An acidic side chain is comfortable in water, so a binder that covers it must repay the lost hydration, while an aromatic ring or a methionine calls for a partner of matching shape. This site posed both problems at once. It lay on the integron-associated effector binding protein domain-containing protein from Capnocytophaga, and the sequence used may represent a single domain.

Target: MSKHLERLNNIYWSFSKKYYNTVEEFKKDIEEYNLSCENEKEWRLDELVVDEPKIEMQYMAWVDPEHILPNEELMEDDDIFEEEPDDDEYGYQVELAATLLPDNGKSFLGYELLMKVHNQQANKELGDHVFYEGTEIERGENGIAILPIYCGS

The starting design was a 93-residue minibinder: SFERRRLESRFSNLLKKEFPDVQEVFRVFVIEDDRAILLILLNDGFRKATIKNGKIEVEKITLKEVFEVGEENAEEYGAKFLRHHVLHILKRR

The two are predicted to dock like this:
Amino acid sequence: MSKHLERLNNIYWSFSKKYYNTVEEFKKDIEEYNLSCENEKEWRLDELVVDEPKIEMQYMAWVDPEHILPNEELMEDDDIFEEEPDDDEYGYQVELAATLLPDNGKSFLGYELLMKVHNQQANKELGDHVFYEGTEIERGENGIAILPIYCGS
Amino acid sequence: SFERRRLESRFSNLLKKEFPDVQEVFRVFVIEDDRAILLILLNDGFRKATIKNGKIEVEKITLKEVFEVGEENAEEYGAKFLRHHVLHILKRR
């Protein structure tokens, strides 16, 4: 695991429905969060963490069909919404794959990556699983970097 | 990975139906498809809930015991994240 991926796994965060318009806005909030936790690990994400012009973020959320964004694909069968909801209140708990692109077209600064991960989920219900618990880099069959986002309850 | 998260959600929802006043579910430890341990917060303190075959048993525990249960049951980095979650929630109350 690279040093930069290690920092992605040291930082604490709680996902929410707040949408961030700039990396600076997001950085302020997540740094305050980690300072308030007195996080003793090397967690600051001021460096590049993923040297890829495109990544696939994989995550779970509770959705109705209207929550599926243009840059997302269901990892489930397309007819999942024709079945009974998994829960009457929350709808369908599904796996999603989202394509994320860095602003510079080449690589992700850590705060930019995590902000985009946060924003990707901001229109969706996460239930008890709002606490970020790290990620890793896997390779798809076509060589794309795949980042599964782990969350705890 | 994602299958375990679905089981965690199922157990959490089962508990919440019986205890609708739950303030927080800190962690769901899935032992088997029909067995879980949950660490939760009610208005008057922490509880350890054990679910087996849909039957829920609940016992009052201390903060120290929350962390002990976490260390006994969490994989890899789970105890660290549990501690963070618990302390974060307590600071906001």

Every structure and every effect on binding described here was predicted by computer, not measured.

At the start, the binder's F2 and first helix lay against target M60, Q93, D128 and H129, while its third helix met target Y12, Y33 and F131. Each candidate was made from, and compared with, the best design so far. Mutations always name binder residues.

The first candidate, S1M/N13R, gave a predicted gain, and both mutations were kept. Binder N13, in the first helix, had only grazed the target. R13 formed salt bridges with D87 and E89 in an acidic target loop and hydrogen-bonded to target Y90, as suits a long, positive side chain. Binder K17 also engaged that loop, and the new M1 rested on target Y150, so neither mutation could take sole credit.

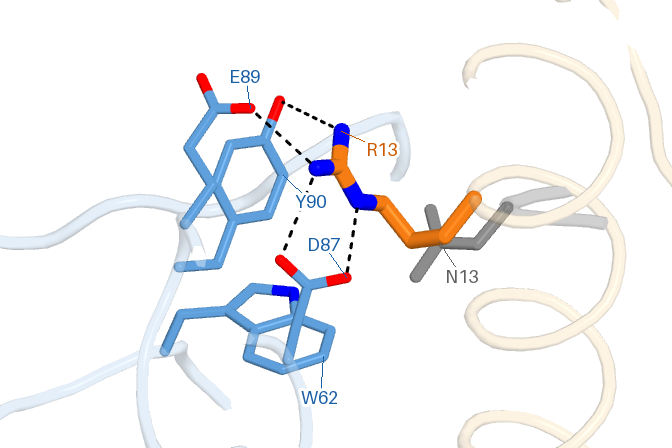
N13R near target W62, D87, E89 and Y90, with the old side chain in gray, the new one in orange and target residues in blue. In every panel, a dashed line is a polar contact in that particular model; the description keeps to bonds found in a majority of the models.

F2V/F81Y was predicted to bind more weakly. Valine preserved the contacts with target M60 and E95. In the third helix, tyrosine stayed against target Y12 and E133 and added a hydrogen bond to the backbone of target N9. However, binder K17 lost its salt bridges, a reminder that a new bond can come with losses elsewhere.

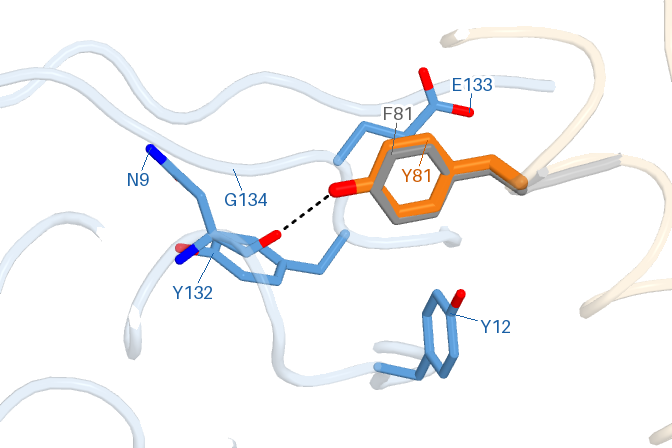
F81Y beside target N9, Y12 and E133.

S12I brought a predicted gain and was carried forward. In the first helix, serine's hydrogen bond to target D128 gave way to isoleucine packing against the same residue. An exposed hydrogen bond competes with water, so the added bulk may have been worth more. Binder K80 and H85 also gained hydrogen bonds to the target backbone, although the acidic loop lost some contacts.

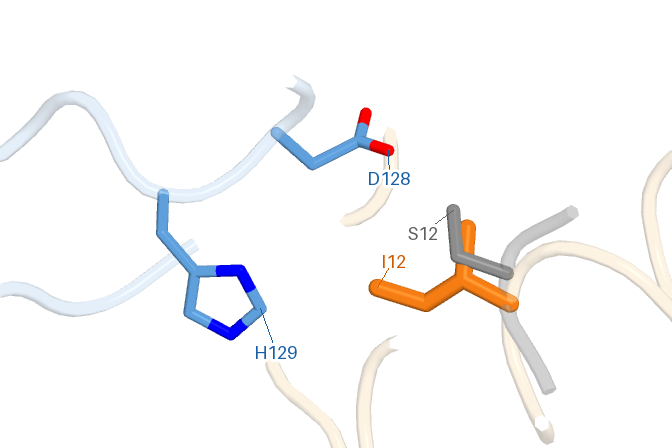
S12I beside target D128 and H129.

F2A/K91Y produced a predicted loss. Binder F2 had spread across target Q58, Y59, M60 and E95, whereas alanine reached only M60. Late in the third helix, tyrosine offered no lasting contact in place of lysine's hydrogen bond to the backbone of target S36. Either change could have been responsible.

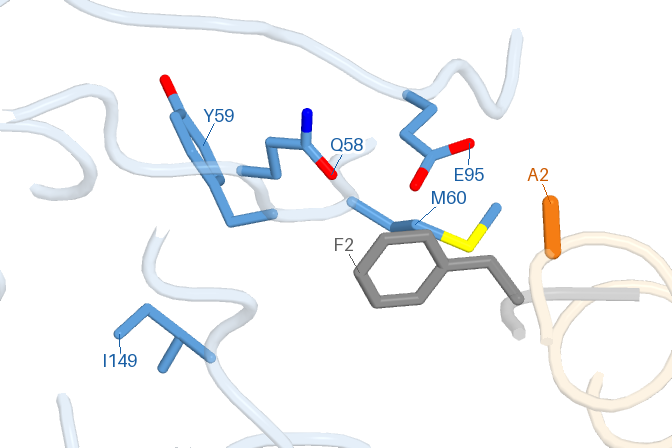
F2A with target Q58, Y59, M60 and E95.

With F81N, the predicted loss was large. Asparagine still touched target E133 but no longer target Y12, and binder K80 lost its bond to the backbone of target N9. A small polar amide was probably a poor substitute for one aromatic ring lying against another.

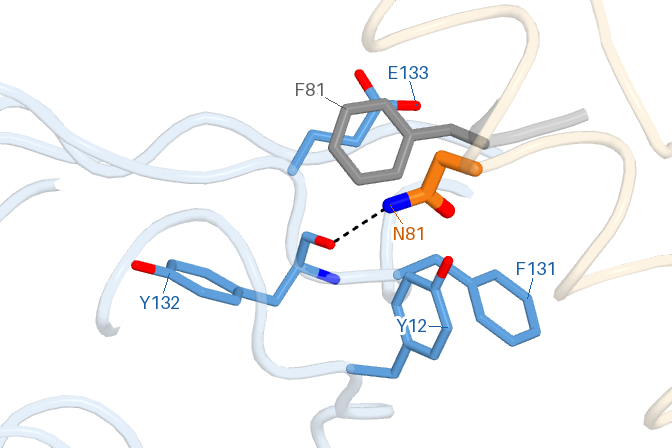
F81N among target Y12, F131, Y132 and E133.

K80Y was predicted to bind much more weakly. Lysine had touched target Y12 and bonded to the backbone of target N9. Tyrosine instead made hydrogen bonds with target N10, Y12 and N39, while binder H84 left target C37. This seemingly richer set of contacts did not explain the result.

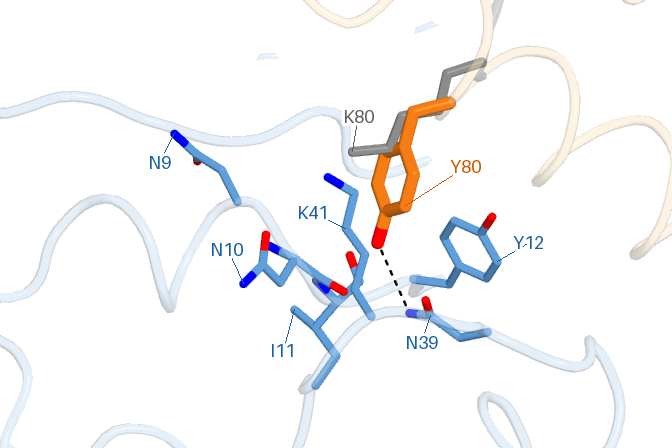
K80Y with target N9, N10, Y12, N39 and K41.

F2D/R6K/H88L caused a large predicted loss. Aspartate put a negative charge near target E95, where the ring had been. Lysine kept R6's contact with target M60 but lacked its salt bridge to target E76 and its bond to the backbone of target Q93. Leucine retained target Y33 but lost F131. The whole binder also shifted, and the blame could not be divided among the three.

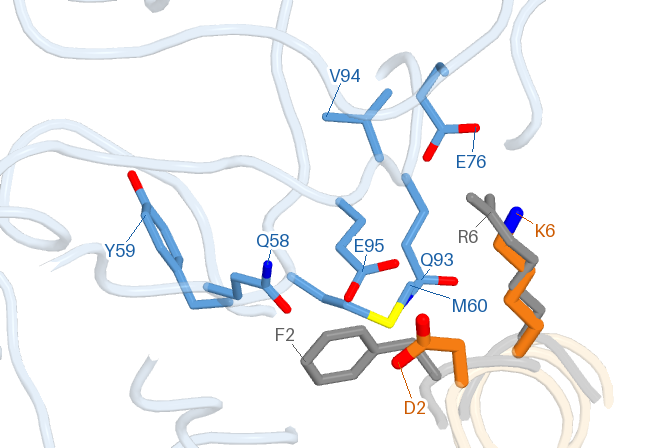
F2D and R6K near target M60, E76, Q93 and E95.

E24Y, in the first strand, led to a predicted loss. Glutamate had only brushed target F131, and tyrosine found no stable partner. Binder K80 came close to the similarly charged target K41, but the contacts at the mutated position gave no clear reason.

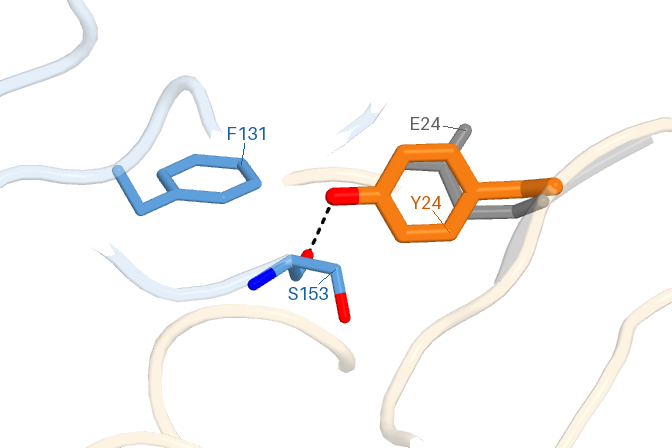
E24Y with target F131 and S153.

K91F was predicted to weaken binding. The hydrogen bond to the backbone of target S36 disappeared, and the ring made no persistent contact. Binder K80 and F81 also came off target Y12, suggesting that the lysine helped to seat the third helix.

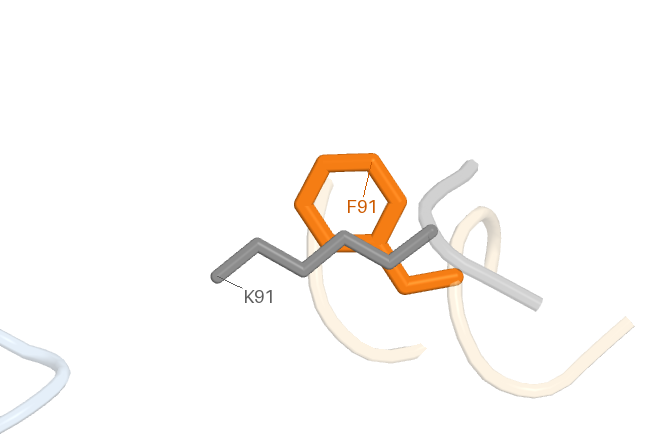
K91F, with the old binder overlaid on the new pose and no target residue near enough to draw.

H84E/H85T/H88F came out as a predicted loss. In the third helix, glutamate gave up H84's packing and hydrogen bond with target Y33. Threonine traded target S153 for hydrogen bonds to target Y12, and phenylalanine kept H88's partners, target Y33 and F131. Binder R27 also lost its salt bridge to target E133, leaving several possible causes.

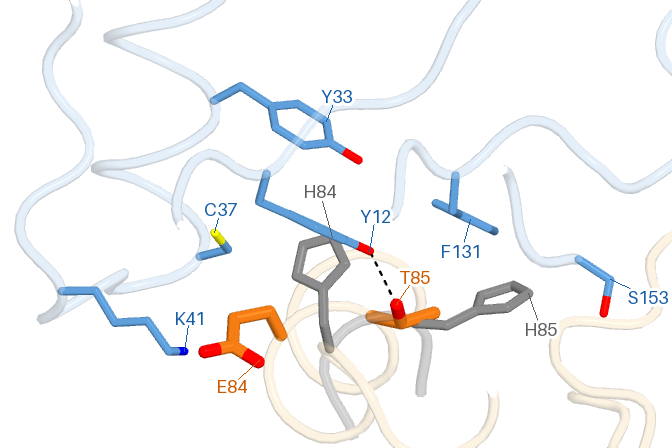
H84E and H85T with target Y12, Y33, C37, F131 and S153.

R5Q/K16R was predicted to bind more tightly and became the best design so far. Both first-helix positions kept their partners: glutamine lay against target M60 and H129, and arginine maintained the salt bridge to target D128. Position 5 thus seemed not to need a charge. The benefit may have been indirect, since binder F2 reached target P148 and binder R13 recovered contacts with target E89 and Y90.

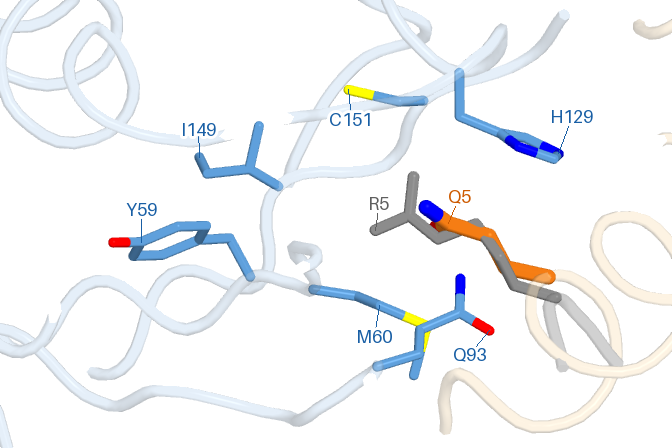
R5Q near target M60, Q93 and H129.

A large predicted loss followed H85K. Like histidine, lysine touched target F131 and bonded to the backbone of target S153, so the local contacts explained little. Farther away, binder R13 lost its salt bridge to target E89, and binder K17 lost those to target D87 and D88. The substitution may have changed how the whole binder sat.

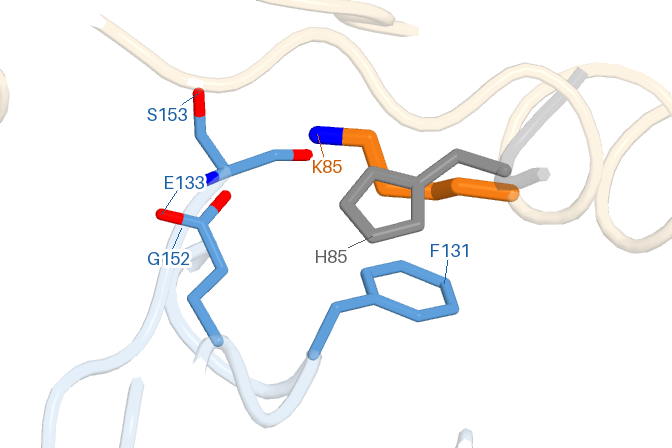
H85K beside target F131, E133 and S153.

E3N/E32D/Y77K yielded a predicted gain, and all three mutations were retained. Positions 3 and 32, in the first helix and first strand, had no lasting target contact before or after. In the third helix, K77 gave up tyrosine's bond to the backbone of target E133. Binder R13 now lay against target W62. A more positive binder might suit this acidic site, but the contacts did not establish the cause.

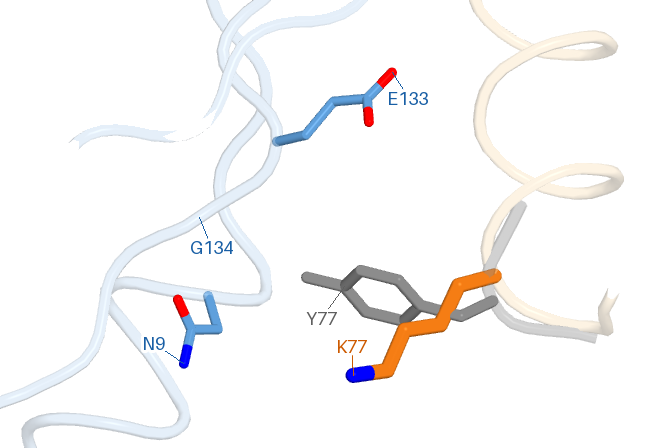
Y77K with target N9, E133 and G134.

E8R/K91L was predicted to bind far more weakly. In the first helix, arginine exchanged glutamate's hydrogen bond to target H129 for one to the backbone of target S153. Leucine, like the aromatic residues tried at position 91, lost the bond to target S36. The hold of binder R13 and K17 on the acidic loop also loosened. The separate cost of E8R remained unknown.

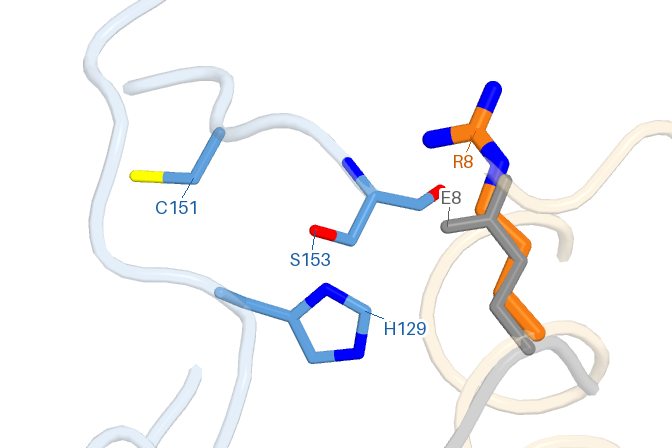
E8R near target H129, C151 and S153.

H84M gave a predicted loss. Methionine still fitted against target Y12 and C37 but lost both the packing and the hydrogen bond with target Y33, as glutamate had. Binder H88 also parted from target F131. Histidine probably suited this spot by combining a flat ring with hydrogen-bonding nitrogens.

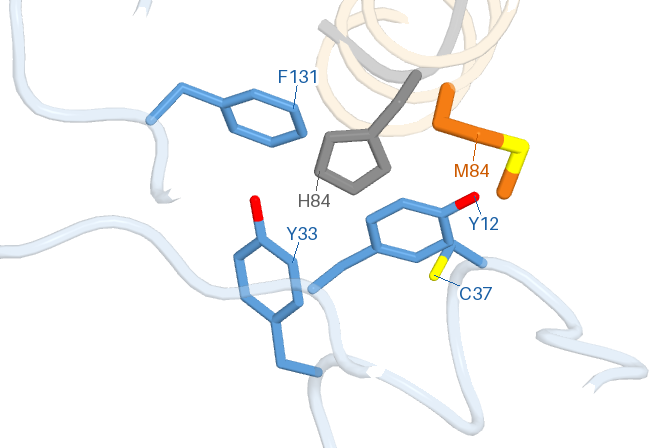
H84M among target Y12, Y33, C37 and F131.

R35K/H84M was likewise predicted to bind more weakly. Position 35, in the second strand, had no regular target partner as either residue. Methionine again failed to engage target Y33, and R35K did not make up for it.

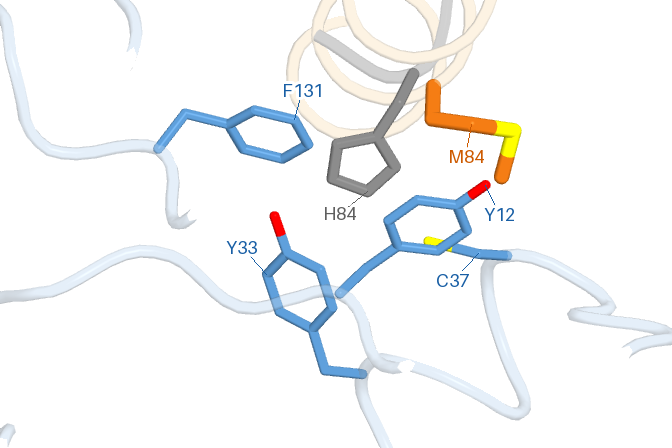
H84M in the R35K/H84M candidate, with target Y12, Y33, C37 and F131.

The best design overall therefore carried S1M/E3N/R5Q/S12I/N13R/K16R/E32D/Y77K. It was predicted to bind far more tightly than the start, and its interface was modelled with confidence.

Final design: MFNRQRLESRFIRLLRKEFPDVQEVFRVFVIDDDRAILLILLNDGFRKATIKNGKIEVEKITLKEVFEVGEENAEEKGAKFLRHHVLHILKRR

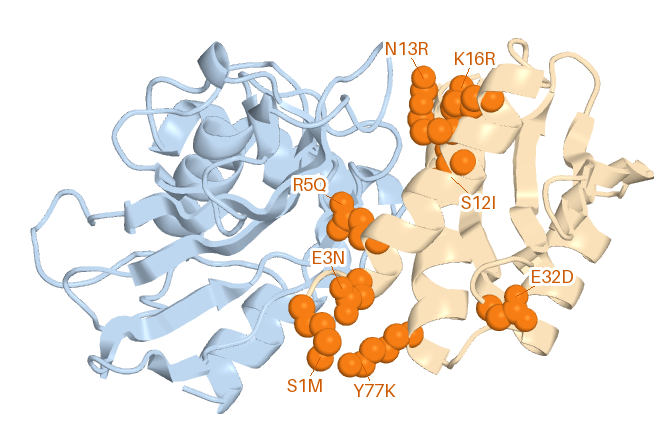
The final complex, with the target in pale blue, the binder in pale orange and side chains that differ from the start as orange spheres.

The predictions favored a binder that held two regions together. In one, the ring of binder F2 covered the target strand around M60, and binder R6 paired with target E76 and E95. Binder E8 and S9 hydrogen-bonded to target H129 and Q93, while nonpolar I12 and positive R16 on the binder shared target D128. Long positive side chains at binder positions 13 and 17 met the acidic target loop from D87 to E89.

In the other region, the predictions favored binder K80 and F81 against target Y12, with binder R27 pairing with target E133. Histidines at binder positions 84, 85 and 88 covered the patch around target Y33 and F131, and binder K91 bonded to the backbone of target S36. The changes to avoid were replacing the ring at 81 with a small polar group, giving up histidine at 84 or 85, and putting aromatic or greasy side chains in place of those lysines. Shrinking F2 or making it acidic also looked unfavorable, though this was tried only alongside other mutations.